Q: How does a binder grip a site that mixes aromatic rings, which favor burial, with histidines and charged loops, which need polar partners? The target is a DinB family protein from Robertkochia, possibly one domain of it, and the binder is a 71-residue minibinder.

Target sequence: MRTSLLSLLLFIMLSMNSFAQETILQDAFLEKWQHSAQYLLELAARIPDDSLNYRPTERQMSVQEQLLHIRANMLWLGNTYFNPEGMEVPDSKSVPANKAELLDMLEESFTVVNTLVAQANTAALAEKVEFFAGPKTRLQIMNLLQDHVTHHRGQLIVYLNLMNIEPPRYSGW

Starting binder: MSDSDLTEFEKQQKKQLKHYKKELKKLYKKLKKGEVSQDHVDNVIDNGPEMFQGVDDDDDETAEDLIEKLR

Computed backbone of the complex, before any changes:
Amino acid sequence: MRTSLLSLLLFIMLSMNSFAQETILQDAFLEKWQHSAQYLLELAARIPDDSLNYRPTERQMSVQEQLLHIRANMLWLGNTYFNPEGMEVPDSKSVPANKAELLDMLEESFTVVNTLVAQANTAALAEKVEFFAGPKTRLQIMNLLQDHVTHHRGQLIVYLNLMNIEPPRYSGW
Amino acid sequence: MSDSDLTEFEKQQKKQLKHYKKELKKLYKKLKKGEVSQDHVDNVIDNGPEMFQGVDDDDDETAEDLIEKLR
């Protein structure tokens, strides 16, 4: 069978367009995810070491508890729903010795989740999986990864203001 | 409050609470068999109560009772 050069070029162009559409959801997530990491790390860097135990009220998590909760949640969701190859992930319950280690652990967790989500294809995102609140698609869980970081970051911005520390400029795009 | 008085949203919340309780029972069995990690169980426990705050749990065995078994 002799395929014309025009037919081959059309096939290549159609294949390239199809591939780009397959990753649009993951690409959008990962761009925002990288900005979320920078935003949270900049926010956390502004909190003095001796203020990691600050909490607005006794019923609320401290600064350090908030940051560790954000980390534990993303490692749990990433490892449970985006790790079919069984890549080794950091222990979600690790306790840092100091603020510098806390920030390193946070940055590491964002990088791990970035790697895990980047490996998911579009068919995997559409698949419903067991979730504690009922079946969800991996796409819905990917949205939860972003939402959870945003939710707790918003609380921490209020914490900074209560401590008279200027929060970083909004960069959640 | 009877089911006939509930909004559609409240009915969905009760259905989700039932599903959560079923998952807790499954996790209890799997944890005893070594088929899931305590870390996974802990995250399910830690995320569940906030989701169902204010939802009536009329059963004799509540979500709180099941969570206590898993801790």

A: It has to cover nonpolar surface without stranding polar groups. Every structure and effect on binding here is computed, not measured. Each step changes the template, meaning the best binder so far.

Q: The first step changes Q to Y at position 16, D to Q at 39 and V to S at 44. Binder Q16 grazes target A133, D39 lies near the like-charged target D91, and V44 rests on target F132. Quick sanity check: gain, loss, or wash?

A: A predicted loss, so the template stays. No reliable bound arrangement emerges. Serine may remove useful nonpolar contact, but its effect isn't isolated.

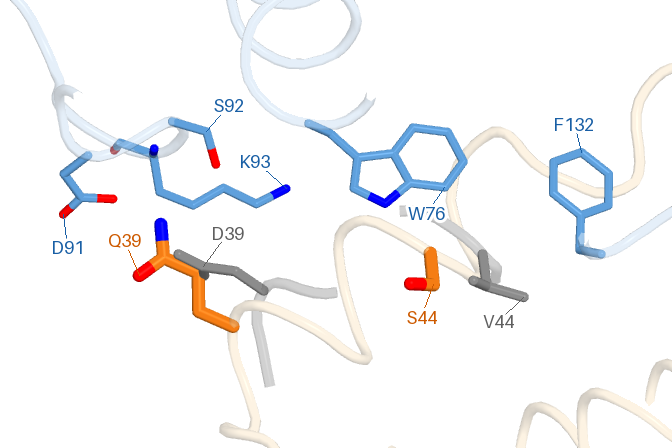
D to Q at 39 and V to S at 44, overlaid on the earlier pose near target W76, D91 and F132, with old side chains gray, new ones orange and target residues blue. Dashes in these pictures mark polar contacts in a single prediction; the text follows the consensus of the predictions, so the two can differ.

Q: Binder D46, in helix 2, forms a salt bridge with target K93. What consequence does D to S at position 46 have, alongside D to Q at 39?

A: Predicted binding becomes weaker, and the binder's placement is uncertain. Serine cannot pair charges with lysine, which may outweigh any repulsion relieved at 39.

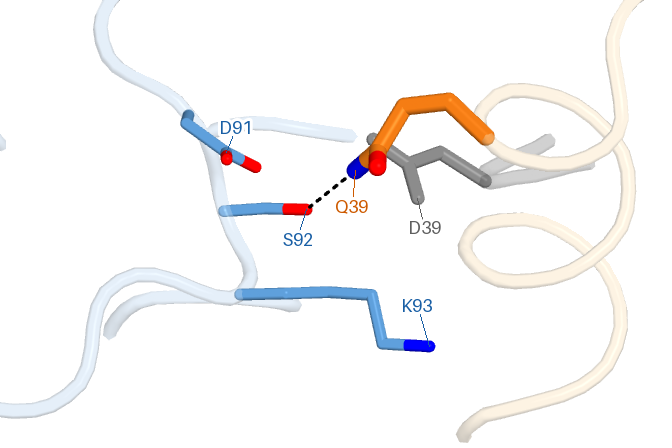
D to Q at 39, beside target D91, S92 and K93.

Q: Binder D42 skims target K93, and M51 leans on target F132. Tighter or looser after D to T at position 39, D to N at 42 and M to Q at 51?

A: Looser, by prediction, again without a dependable pose. Polar glutamine plausibly covers a phenyl ring less well than methionine.

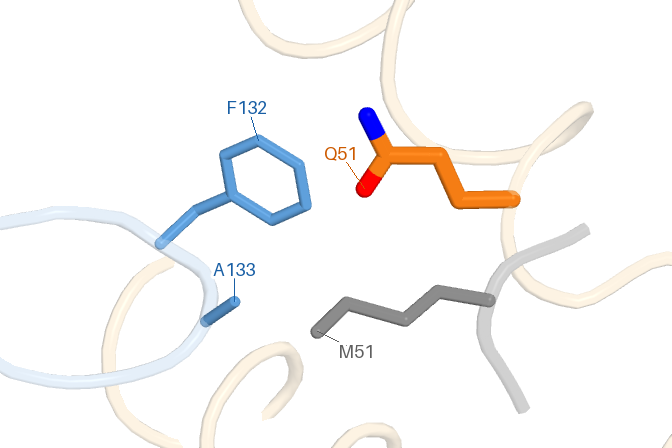
M to Q at 51, near target F132 and A133.

Q: Binder E23, in helix 1, touches target F132 but sits near another acid, target E130. Do Q to E at position 16, E to Y at 23 and M to W at 51 improve recognition?

A: Yes, modelled recognition improves, and this becomes the template. Binder E16 settles against target A133, Y23 against target E130, F131 and F132, and W51 against target W76, F131, F132 and L144. Binder K26 gains a salt bridge to target E130, while V44 shifts from target F132 to W76. Broader aromatic burial and less repulsion probably help, though the changes share the credit.

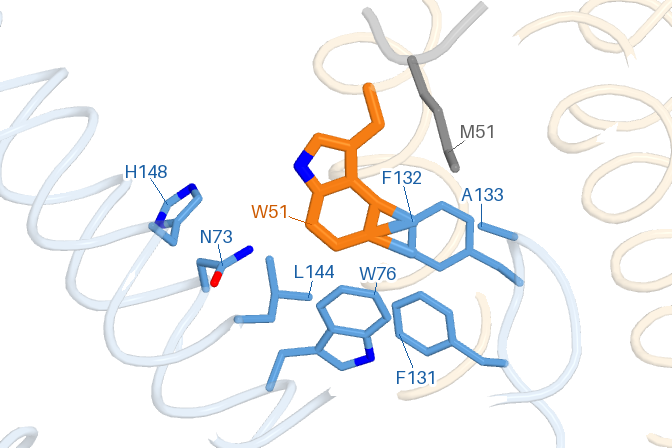
M to W at 51, among target W76, F131, F132 and L144.

Q: Binder H19 lies on target A133 and G134, K26 has that new bridge, and E50 hydrogen-bonds to target H69, H148 and H152. Do H to A at position 19, K to H at 26 and E to L at 50 damage the interface?

A: Yes, binding is expected to suffer. A19 keeps only target A133, H26 offers target E130 a hydrogen bond, and L50 finds no lasting partner. Leucine's inability to bond with the histidines is one likely cost.

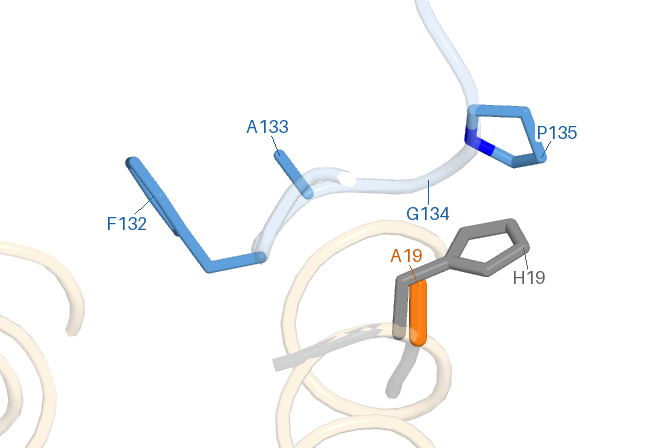
H to A at 19, beside target A133 and G134.

Q: Binder Y20 rests on target F132, and their backbones hydrogen-bond. D39 still faces target D91. Y to F at position 20 with D to N at 39: gain, loss, or wash?

A: A predicted wash, so neither is kept. F20 preserves those contacts, suggesting the hydroxyl is dispensable. N39 sheds the charge but only brushes the target's D91 to K93 loop.

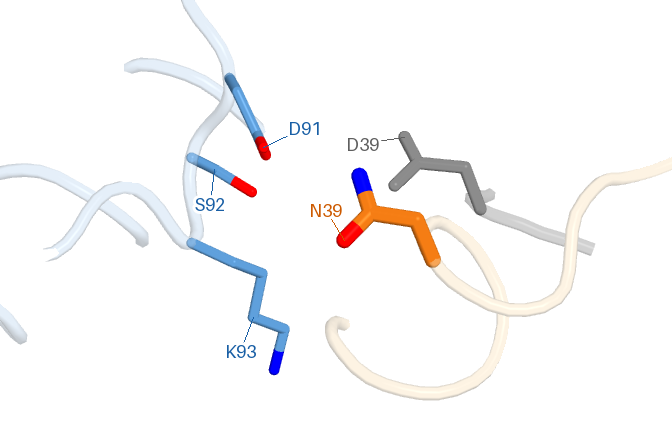
D to N at 39, near target D91, S92 and K93.

Q: Binder Y20 meets target F132, V44 target W76, and E50 the target's histidines. What follows from Y to K at position 20, V to I at 44 and E to D at 50?

A: Computed binding becomes much weaker, with no trustworthy pose to inspect. Losing the ring, crowding at 44 or shortening the acid could each contribute.

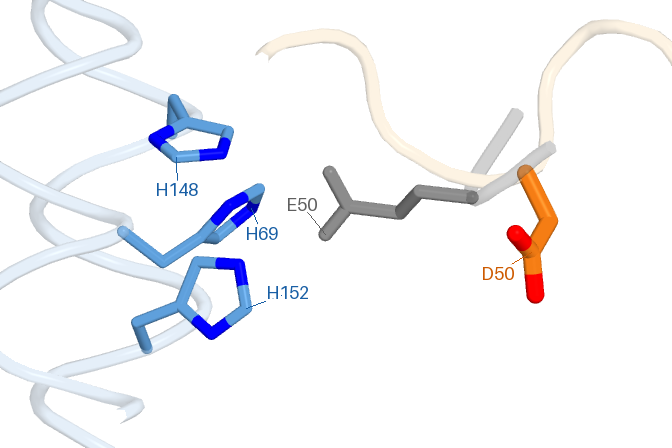
E to D at 50, with target H69, H148 and H152.

Q: Binder Q12 has no regular partner, D39 neighbors target D91, and D46 pairs with target K93. Tighter or looser after Q to K at position 12, D to N at 39 and D to E at 46?

A: Neither, really, in the prediction, and the template stands. K12 stays unengaged, N39 hydrogen-bonds to target S92, and E46 keeps the salt bridge. Either acid apparently reaches that lysine.

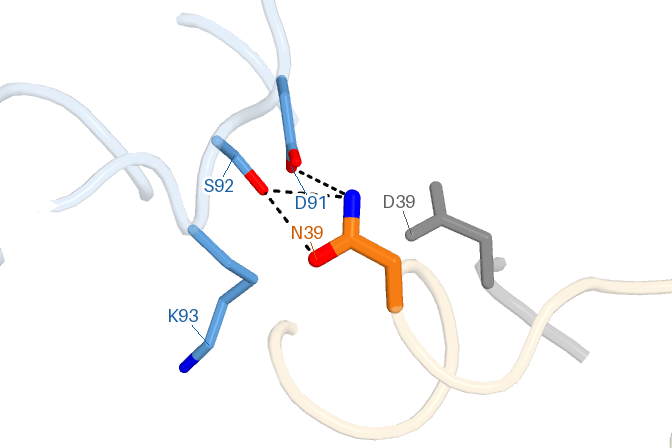
D to N at 39, alongside target D91, S92 and K93.

Q: Binder E16 touches target A133, K26 pairs with target E130, and W51 spans the target's aromatic patch. What happens with E to A at position 16, K to H at 26 and W to V at 51?

A: Predicted binding gets weaker. A16 hardly reaches the target, H26 hydrogen-bonds to target E130, and V51 retains only target F132. Binder K30 also loses a bridge to target E130, and E50 its bond to target H152. Valine seems too small to replace tryptophan.

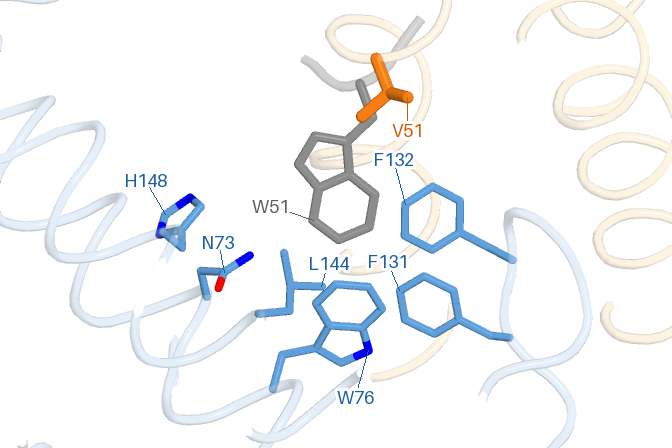
W to V at 51, among target W76, F131, F132 and L144.

Q: Binder Y23 lines target E130 to F132, and D46 holds target K93. Do Y to F at position 23 and D to S at 46 improve recognition?

A: No, modelled recognition worsens. F23 keeps the same neighbors, but S46 disengages, and binder N47 loses target N73 and W76. Binder D42 picks up target K93, apparently without compensating. Both steps with serine at 46 fare worse, though neither isolates it.

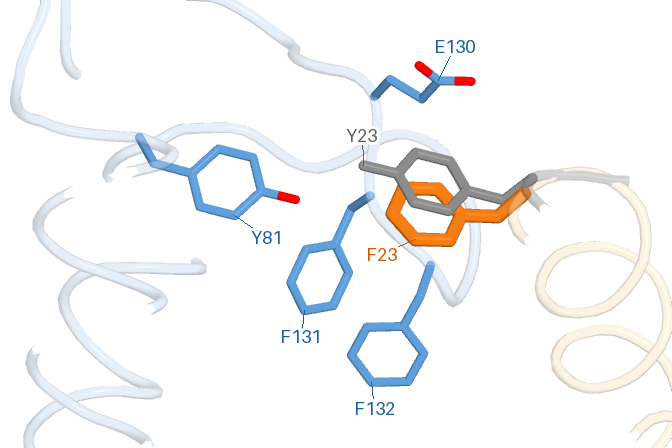
Y to F at 23, near target Y81, E130, F131 and F132.

Q: Binder P49, in helix 2, has no stable target contact. Does P to L at position 49, with D to E at the salt-bridging 46, damage the interface?

A: No, predicted binding benefits greatly, and both changes enter the template. E46 keeps target K93 and now also touches and hydrogen-bonds to target H69. L49 remains without a partner. Since E46 appeared earlier in a wash, replacing proline may let the helix present the longer acid better, but that is an inference.

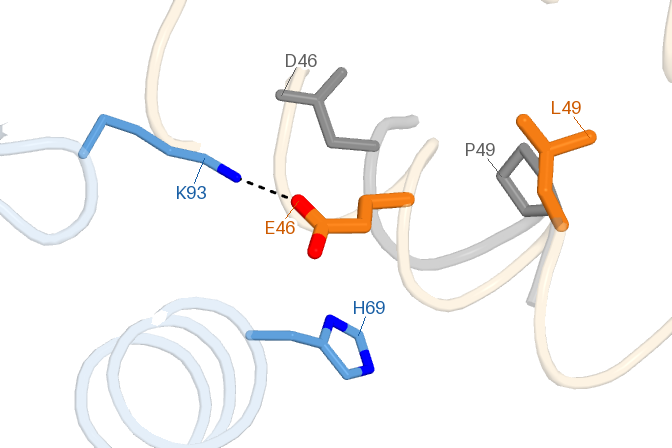
D to E at 46 and P to L at 49, with target H69 and K93.

Q: Binder N43 hydrogen-bonds to target S92 and K93, and N47 to target N73; both touch target W76. H19 covers target A133 and G134. H to R at position 19, N to I at 43 and N to Y at 47: gain, loss, or wash?

A: A large predicted loss. R19 keeps only target G134, and I43 rests on target A72 and W76 without the hydrogen bonds. Y47 extends to target L144 and H148, yet binder Y20 loses its backbone bond and E50 its bond to target H69. The extra bulk may displace the binder.

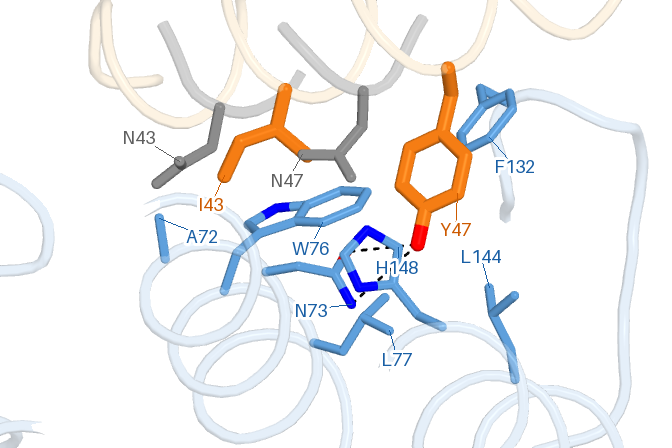
N to Y at 47 and N to I at 43, around target A72, N73, W76 and H148.

Q: Binder E16 rests on target A133, and D39 touches target K93 beside D91. What happens with E to W at position 16 and D to Y at 39?

A: Computed binding gets much weaker. W16 still touches target A133, and Y39 adds hydrogen bonds to target D91 and S92, but binder E46 leaves target H69. That may matter, though the contacts don't fully explain the drop.

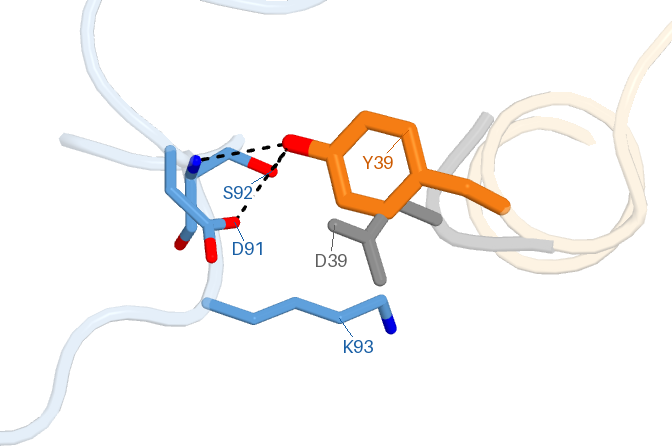
D to Y at 39, beside target D91, S92 and K93.

Q: Binder H19 and Y20 hold the target's F132 to G134 stretch, while E46 links target H69 and K93. Do H to M at position 19, Y to M at 20 and E to R at 46 improve recognition?

A: No, predicted recognition worsens sharply. M19 touches only target G134, and M20 meets target F132 without the backbone bond. R46 lies against target H69 with neither hydrogen bond nor salt bridge. A positive charge probably sits poorly near lysine.

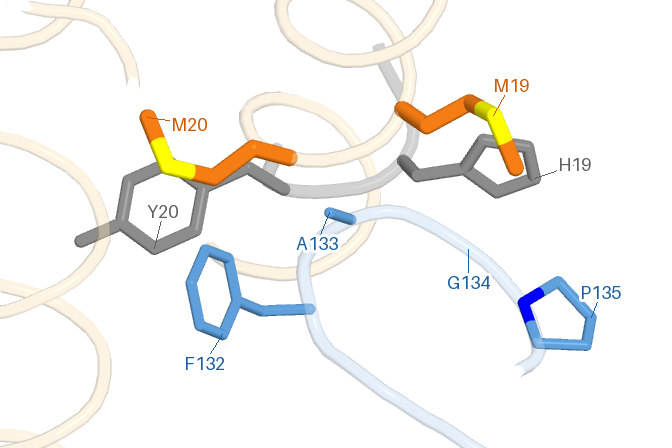
H to M at 19 and Y to M at 20, along target F132 to P135.

Q: Binder V36, in a loop, has no consistent target contact; Y20 still meets target F132, and D39 target D91 and K93. Do Y to F at position 20, V to T at 36 and D to N at 39 damage the interface?

A: No, binding is expected to benefit, and this becomes the template. F20 preserves its contacts, T36 stays unengaged, and N39 hydrogen-bonds to target D91. Binder E16 gains a salt bridge to target K136, and H19 a bond to the backbone of target F131. Trading repulsion for a hydrogen bond plausibly helps, but F20 with N39 was a wash before, so T36 or the newer template may matter.

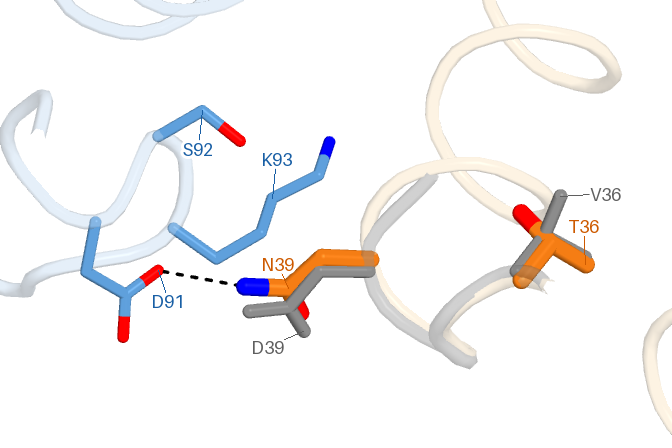
D to N at 39 and V to T at 36, with target D91, S92 and K93.

Q: Binder E16 now pairs with target K136, N47 bonds to target N73, and E50 to the target's histidines. Tighter or looser after E to T at position 16, N to Q at 47 and E to D at 50?

A: Much looser, as modelled. Q47 keeps its partners, but T16 loses the bridge and D50 merely grazes target H69. Aspartate looks too short, consistent with its earlier appearance in a large loss.

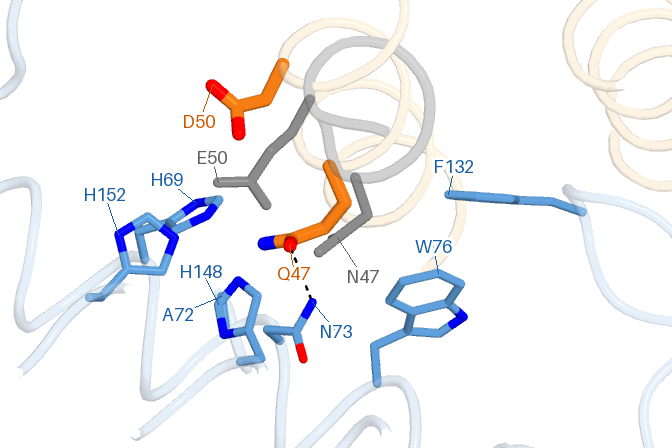
N to Q at 47 and E to D at 50, near target H69, N73, W76, H148 and H152.

Q: Which design comes out best, and what does this target want?

A: The last template, predicted to bind far better than the start, carries E16, F20, Y23, T36, N39, E46, L49 and W51.

Final binder: MSDSDLTEFEKQQKKELKHFKKYLKKLYKKLKKGETSQNHVDNVIENGLEWFQGVDDDDDETAEDLIEKLR

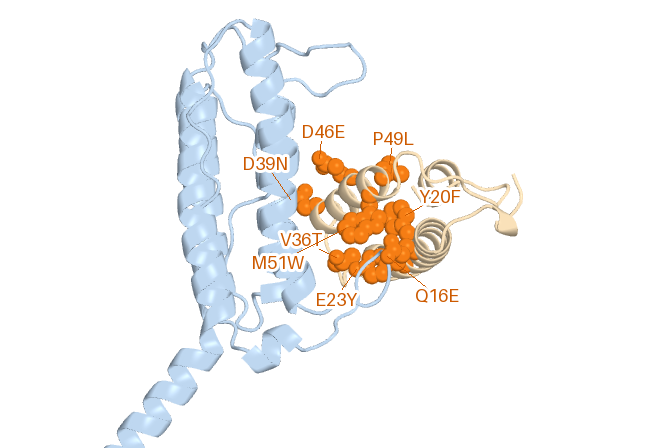
The final complex, with the target pale blue, the binder pale orange and side chains that differ from the start as orange spheres.

A: The predictions favor aromatic side chains at binder positions 20, 23 and 51 around target F132, with tryptophan at 51 reaching target L144. Histidine at 19 and glutamate at 16 hold the same target loop. Along helix 2, they favor glutamate at 50 for the target's histidines, glutamate at 46 for target H69 and K93, and compact asparagines at 39, 43 and 47. Leucine in place of proline at 49 may support that helix.

Because the changes come in groups, individual preferences remain inferences. The predictions discourage a shorter or nonpolar residue at 50, serine or arginine at 46, a small or polar residue at 51, losing the ring at 20, and bulky rings at 16, 39 or 47.